# Reading a nanobody's interface with a PIN domain protein

The surface this nanobody covers is mostly helical, with nonpolar side chains bordered by loops and acidic residues. It belongs to the target, a PIN domain-containing protein from Bacillota. Every structure and binding effect described here is computed, not measured.

Target sequence: MNKKMIVDTNILIRLFTKDDDTQIEQLVQLIEQGDIAFHVQSIVLLEAYWVLRKVYNFDKETILRVFEDFIEADEVELDEDGLVQRVLAHFRGVNVDLVNVYLAEKSKSLELSVLTWNAKDFRKLECEFYRPQDLI

Starting nanobody: EVQLVESGGGLVQPGGSLRLSCAASGFTFQSALGIGWVRRAPGKGEELVAYIRARKQKTWYADSVKGRFTISADISKNTAYLQMNSLRVEDTAVYYCARLFVPNLGGPSVLYWGQGTLVTVSS

Co-folded model of the target and the binder:
Amino acid sequence: MNKKMIVDTNILIRLFTKDDDTQIEQLVQLIEQGDIAFHVQSIVLLEAYWVLRKVYNFDKETILRVFEDFIEADEVELDEDGLVQRVLAHFRGVNVDLVNVYLAEKSKSLELSVLTWNAKDFRKLECEFYRPQDLI
Amino acid sequence: EVQLVESGGGLVQPGGSLRLSCAASGFTFQSALGIGWVRRAPGKGEELVAYIRARKQKTWYADSVKGRFTISADISKNTAYLQMNSLRVEDTAVYYCARLFVPNLGGPSVLYWGQGTLVTVSS
């Protein structure tokens, strides 16, 4: 029976980049003990993507491969299971910021329209959206 | 105390087969981690040959061995196997069982090494 713990963004960065040998050894030991499940919030995953893309300069395809490999592990629990997988799959096929892809998938899940000035991006995302001027 | 103990190496003729085994102790087959084989041939450095994430039944093979080698695991025995068929002279190497962290941005990284088992493919 695993105790669930919320992981912060830096835990994910250390796991994925192996920047610090001591820290990665500690994290691997926790995985091997089987006592902890990593609870990953969507917001943390989105922040991790931005950090890896902009601070570490990894390309989109590499980051997505690692995210997909990680989130399928039994030791990882997602706050929005199913939704996150759809977001990553959808994001792979478009050139739109990950946050907007998340909103488009959330829009479908909640059955709510998106209010946005960025019609250019949202037109690509197959969700219902309106600009404020469309509603006045 | 993590240990990886390989067995099954030896001398075989081209076109032949060998089955390598890797008995693991000190850990279980957690699904975020993989177990696999790295080989070291003279003059070629290290090559990741194959790995398996046993609980997900997901495998990966290097292009050089795809179609000839099959990796498997028996979770209850904490043991991984590499079935090597249609062996070629260029498969000659020391084969190391390896514990891997698969979701790494530089590709799967080796966490632990076994002692190695020699495979010689020669007429």
């Amino acid at each position: 029976m695993n105790k669930k713990m919320i992981v912060d963004t830096n835990i994910l960065i250390r796991l994925f980049t192996k920047d610090d040998d001591t820290q990665i050894e500690q994290l691997v030991q926790l995985i091997e003990q089987g006592d902890i499940a990593f609870h990953v919030q969507s917001i943390v995953l989105l922040e991790a993507y931005w950090v890896l893309r902009k601070v570490y300069n990894f390309d989109k395809e590499t980051i997505l491969r690692v995210f997909e490999d990680f989130i399928e592990a039994d030791e990882v629990e997602l706050d929005e299971d199913g939704l996150v997988q759809r977001v990553l799959a959808h994001f792979r096929g478009v050139n739109v910021d990950l946050v907007n892809v998340y909103l488009a998938e959330k829009s479908k899940s909640l059955e709510l329209s998106v209010l946005t000035w960025n019609a250019k991006d949202f037109r690509k995302l197959e969700c219902e959206f309106y600009r404020p001027q469309d509603l006045i | 105390e993590v240990q990886l103990v390989e067995s099954g190496g030896g001398l075989v003729q081209p076109g032949g087969s060998l089955r390598l085994s890797c008995a693991a102790s000190g850990f279980t087959f957690q699904s975020a981690l993989g177990i696999g084989w790295v080989r070291r041939a003279p003059g070629k450095g290290e090559e990741l040959v194959a790995y398996i994430r046993a609980r997900k039944q997901k495998t990966w093979y290097a292009d050089s061995v795809k179609g000839r080698f099959t990796i498997s695991a028996d979770i209850s025995k904490n043991t991984a196997y590499l079935q090597m068929n249609s062996l070629r002279v260029e498969d000659t190497a020391v084969y190391y069982c390896a514990r891997l962290f698969v979701p790494n941005l530089g590709g799967p990284s080796v966490l632990y090494w076994g002692q190695g088992t020699l495979v010689t493919v020669s007429s």

Numbering runs sequentially along each chain, with no antibody scheme. Each trial mutates the incumbent, the best nanobody so far.

## The binding loops and their footprint

Binder S31, in CDR1, hydrogen-bonds to target D74 and E75. Would S31R help or hurt the interaction?

It is predicted to hurt, and serine stays. The variant cannot be placed reliably on the target, so its contacts offer no explanation.

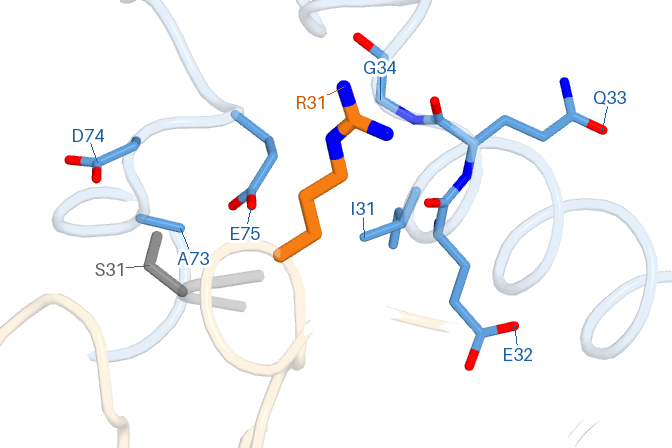
S31R, overlaid on the earlier pose near target D74 and E75, with the old side chain gray, the new one orange and target residues blue. In every panel, a dashed line is a polar contact in that particular model; the text follows the consensus of the predictions, so the two can differ.

Binder K58, in CDR2, forms a salt bridge with target E72, while L111, in CDR3, rests on target V28. Do K58R and L111M strengthen or weaken the complex?

Neither, by prediction, so the incumbent stands. Arginine adds a bridge to target D69 and methionine still meets V28, suggesting that both largely repeat the old roles.

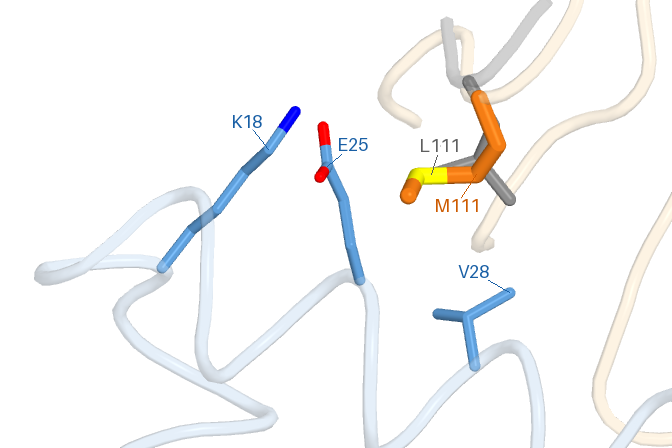
L111M beside target K18, E25 and V28.

In CDR3, binder P103 lies against target D69 and F70. Is P103L expected to improve, impair or maintain binding?

It is predicted to improve binding, and is carried forward. Leucine keeps the same two partners, so the contacts say little about the gain, though its larger side chain may cover target F70 more fully.

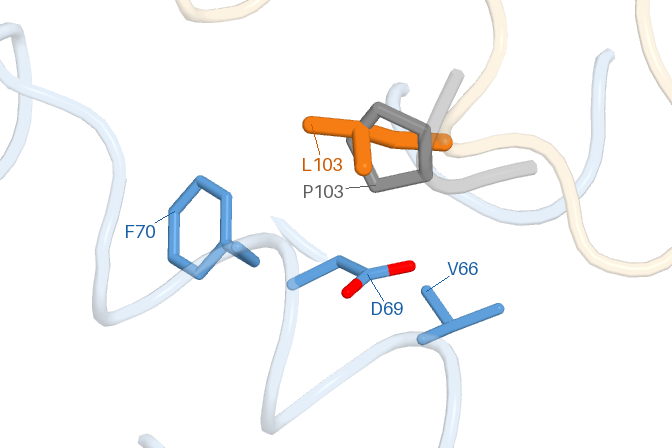
P103L beside target V66, D69 and F70.

Binder Q30, in CDR1, contacts target I31 and E32, and F101, in CDR3, touches target L15, I24 and V28. What is the expected outcome of Q30N with F101N?

Predicted binding is much improved, and both are kept. N30 hydrogen-bonds to target E32, and N101 to the backbone of target L15. Short polar side chains may suit these spots, though neither mutation can be credited alone.

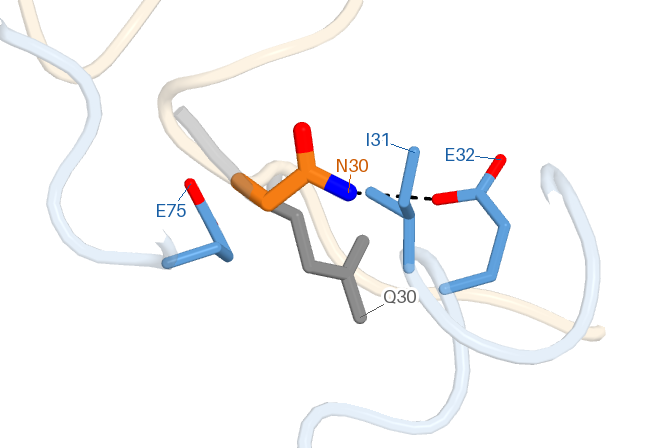
Q30N beside target I31, E32 and E75.

Binder S31 bonds to target D74 and E75, and binder L103 covers the patch around target F70. If we make S31I and L103Y, do we lose affinity?

Yes, predicted affinity falls sharply, and the pair is dropped. Tyrosine keeps leucine's partners, but isoleucine makes no lasting contact, and binder A32 loses its backbone bond to target E75. This suggests a disturbed CDR1, without clearing the tyrosine.

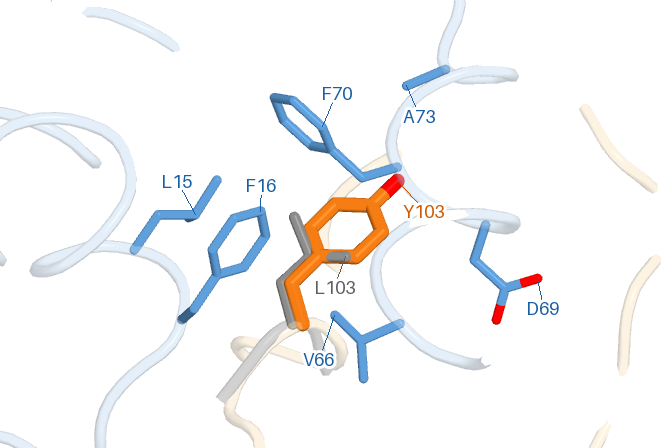
L103Y among target L15, F16, V66, D69 and F70.

## Around the target's phenylalanines

Binder L105, in CDR3, nestles among target F16, L52, F58, T62, I63 and V66. Would L105F help or hurt?

It is predicted to hurt badly, so leucine remains. Phenylalanine keeps the same neighbors and the backbone bond to target F16, while binder L103 loses target V66. The ring may crowd the pocket, but the contacts explain little of so large a drop.

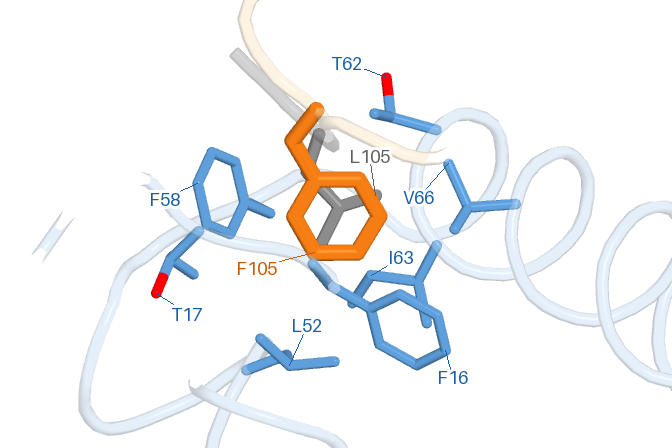
L105F among target F16, L52, F58 and V66.

Binder A32, in CDR1, makes a backbone hydrogen bond to target E75, and G106, in CDR3, only grazes target F58. Do A32L and G106W strengthen or weaken the complex?

They strengthen the modelled complex and join the incumbent. L32 fits against target I31, F38, F70, A73 and E75. W106 lies on target T17 and F58 and bonds to the T17 backbone. Both plausibly bury more nonpolar surface, though their shares are unknown.

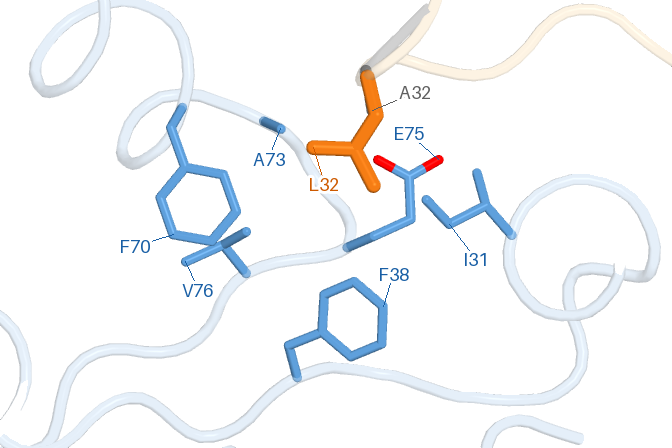
A32L among target I31, F38, F70, A73 and E75.

Binder N101 hydrogen-bonds to the backbone of target L15. Is N101T expected to improve, impair or maintain binding?

It is predicted to impair binding, and is set aside. Threonine merely brushes target V28, and binder L103 loses some packing. Asparagine's amide probably reaches a backbone partner that the shorter threonine cannot.

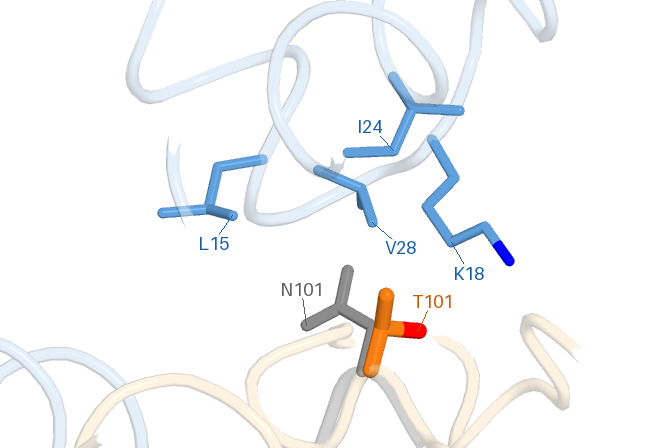
N101T near target L15, I24 and V28.

Binder L32 fills the space by target I31, F38 and F70. What is the expected outcome of L32D?

Computed binding is greatly diminished, so the incumbent holds. Aspartate leaves those nonpolar partners and, despite a backbone bond to target E75, brings a like charge close to it. Lost packing and repulsion may both contribute.

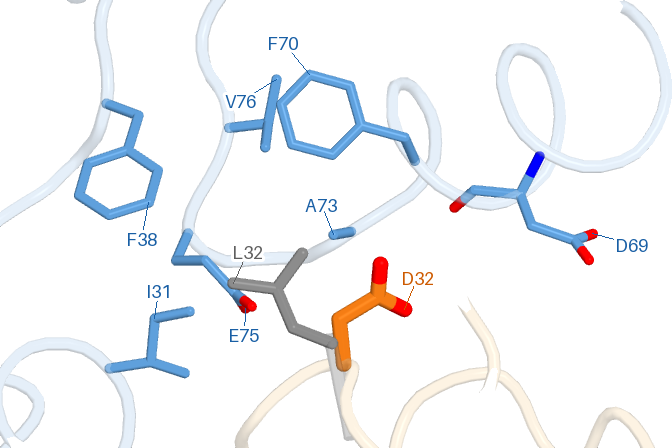
L32D near target I31, F38, F70 and E75.

## The acidic rim and the neighboring helices

Binder S31 contacts target A73, D74 and E75, while R53, in CDR2, forms salt bridges with target D69 and E72. If we make S31Y and R53W, do we lose affinity?

Yes, computed affinity falls, and neither is kept. Tyrosine loses the bond to the target's D74 backbone, tryptophan only leans on target D69, and binder K56 loses its bridge to D74. Poorer charge pairing is a plausible cause.

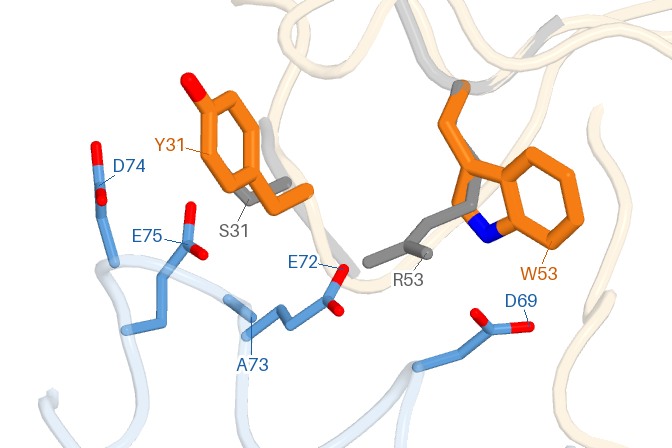
S31Y and R53W along target D69, E72, D74 and E75.

Binder L105 occupies the pocket lined by target F16, L52 and V66. Would L105K help or hurt?

It is expected to hurt severely, and is rejected. Lysine touches only target F58 and T62, and the backbone bond to F16 disappears. Its charge is probably costly to bury here.

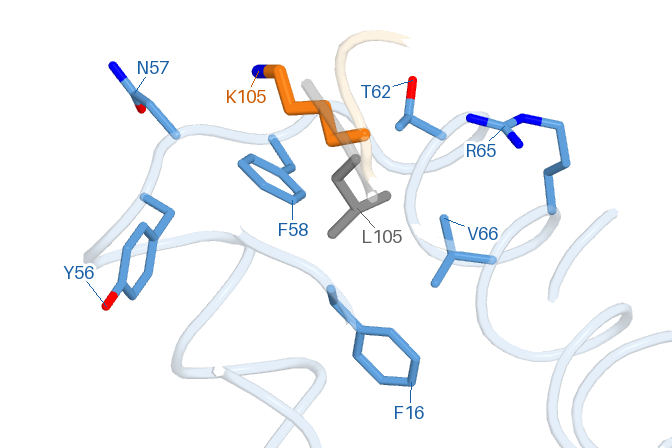
L105K near target F16, F58, T62 and V66.

Binder L32 sits against target I31, F38 and F70, and S109, in CDR3, against target D19. Do L32N and S109N strengthen or weaken the complex?

They greatly weaken the predicted complex and are discarded. N32 touches target I31 and bonds to E75 but loses both phenylalanines, while N109 skims target K18. Together with L32D, this suggests that position 32 needs nonpolar bulk, although S109N may share the blame.

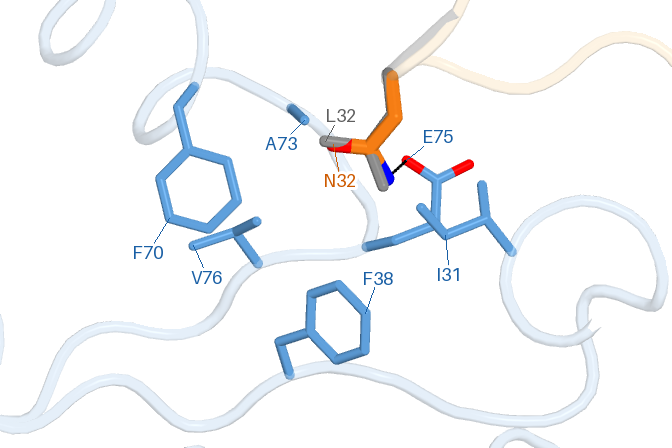
L32N near target I31, F38, F70 and E75.

Binder S31 bonds to the backbone of target D74, and Y112, in CDR3, touches target V28. Are S31M and Y112H expected to improve, impair or maintain binding?

They are predicted to maintain it, leaving the incumbent in place. Methionine loses that bond but keeps a backbone bond to target E75, and histidine bonds to target E32. Flexible methionine may be tolerated, or histidine may offset its cost.

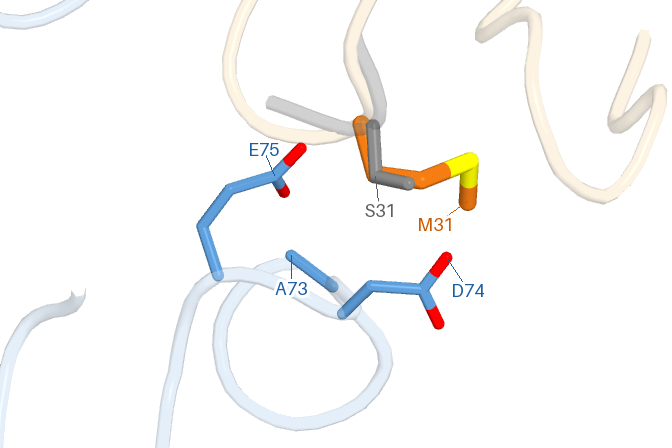
S31M beside target A73, D74 and E75.

## The CDR3 tip and the CDR1 flank

Binder N104 bonds to the backbone of target K18, while binder L105 fills the pocket by target F16. What is the expected outcome of N104H with L105E?

Predicted binding is much diminished, and neither is adopted. Histidine contacts target T17 and K18, but glutamate retains only target F58 and T62. Lysine behaves the same way, so the pocket appears to disfavor either charge.

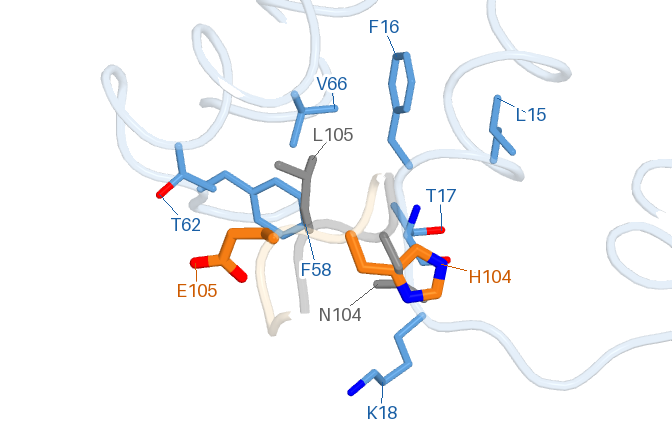
N104H and L105E near target F16, T17, K18, F58 and T62.

Binder N30 bonds to target E32, and binder W106 covers target T17 and F58. If we make N30S and W106P, do we lose affinity?

Yes, predicted affinity falls, and the incumbent stays. Serine scarcely reaches target I31 and E75, and proline keeps only F58. Both may be too small to replace the old contacts.

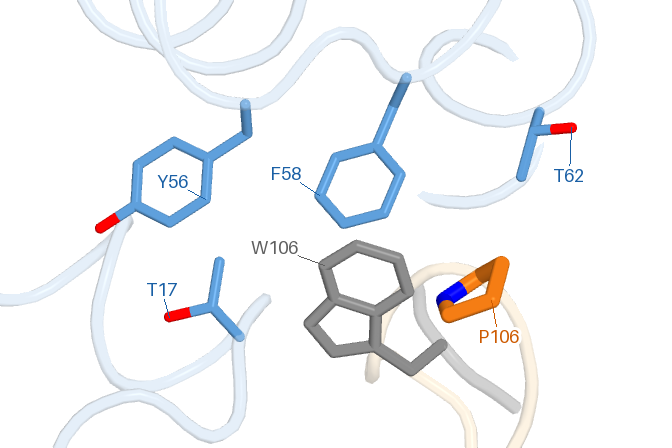
W106P near target T17, Y56 and F58.

With binder N30 bonded to target E32 and binder Y112 on target V28, would N30R and Y112K help or hurt?

They are predicted to hurt, and are not retained. Arginine meets target I31 and the E32 backbone, much as the original glutamine does, while lysine finds no stable partner. Simply adding positive charge near E32 seems insufficient.

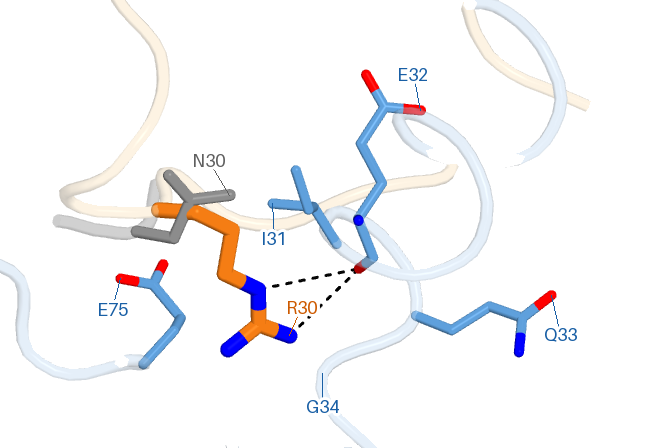
N30R beside target I31, E32 and E75.

Binder S31 lies along target A73, D74 and E75. Does S31I alone strengthen or weaken the complex?

It greatly weakens the modelled complex, so serine stays. Only the backbone bond to target E75 survives, and binder L33 and K56 also lose contacts. Since the methionine variant holds level without the D74 bond, the likelier problem is isoleucine's branching close to the backbone.

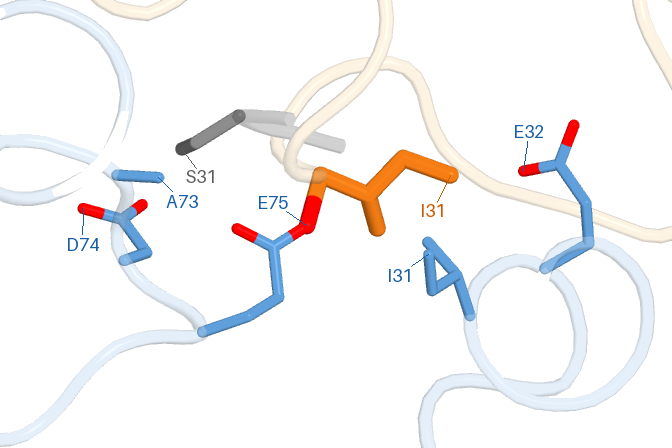
S31I beside target A73, D74 and E75.

## The whole interface

The best design carries Q30N, A32L, F101N, P103L and G106W. It is predicted to bind far better than the start, with a confidently modelled interface.

Final nanobody: EVQLVESGGGLVQPGGSLRLSCAASGFTFNSLLGIGWVRRAPGKGEELVAYIRARKQKTWYADSVKGRFTISADISKNTAYLQMNSLRVEDTAVYYCARLNVLNLWGPSVLYWGQGTLVTVSS

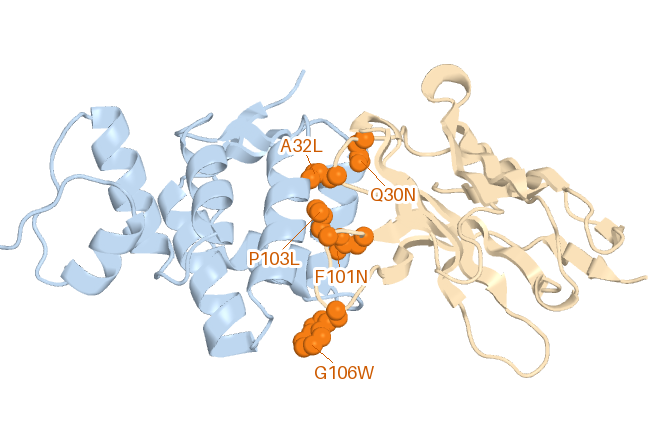
The final complex, with the target pale blue, the binder pale orange and side chains that differ from the start as orange spheres.

The predictions favor leucines at binder positions 32, 103 and 105 against the target's nonpolar patches, with tryptophan at 106 alongside. Around them, they favor small hydrogen-bonding side chains: asparagine at 30 and 101, and serine at 31. Binder R53, K56 and K58 pair with the acidic rim of target D69, E72 and D74, and binder R99 with target E32.

The predictions disfavor charge or a phenyl ring at 105, aspartate at 32, isoleucine or arginine at 31, and threonine at 101. Paired mutations also caution, less conclusively, against asparagine at 32 and against replacing binder N30, R53 or W106.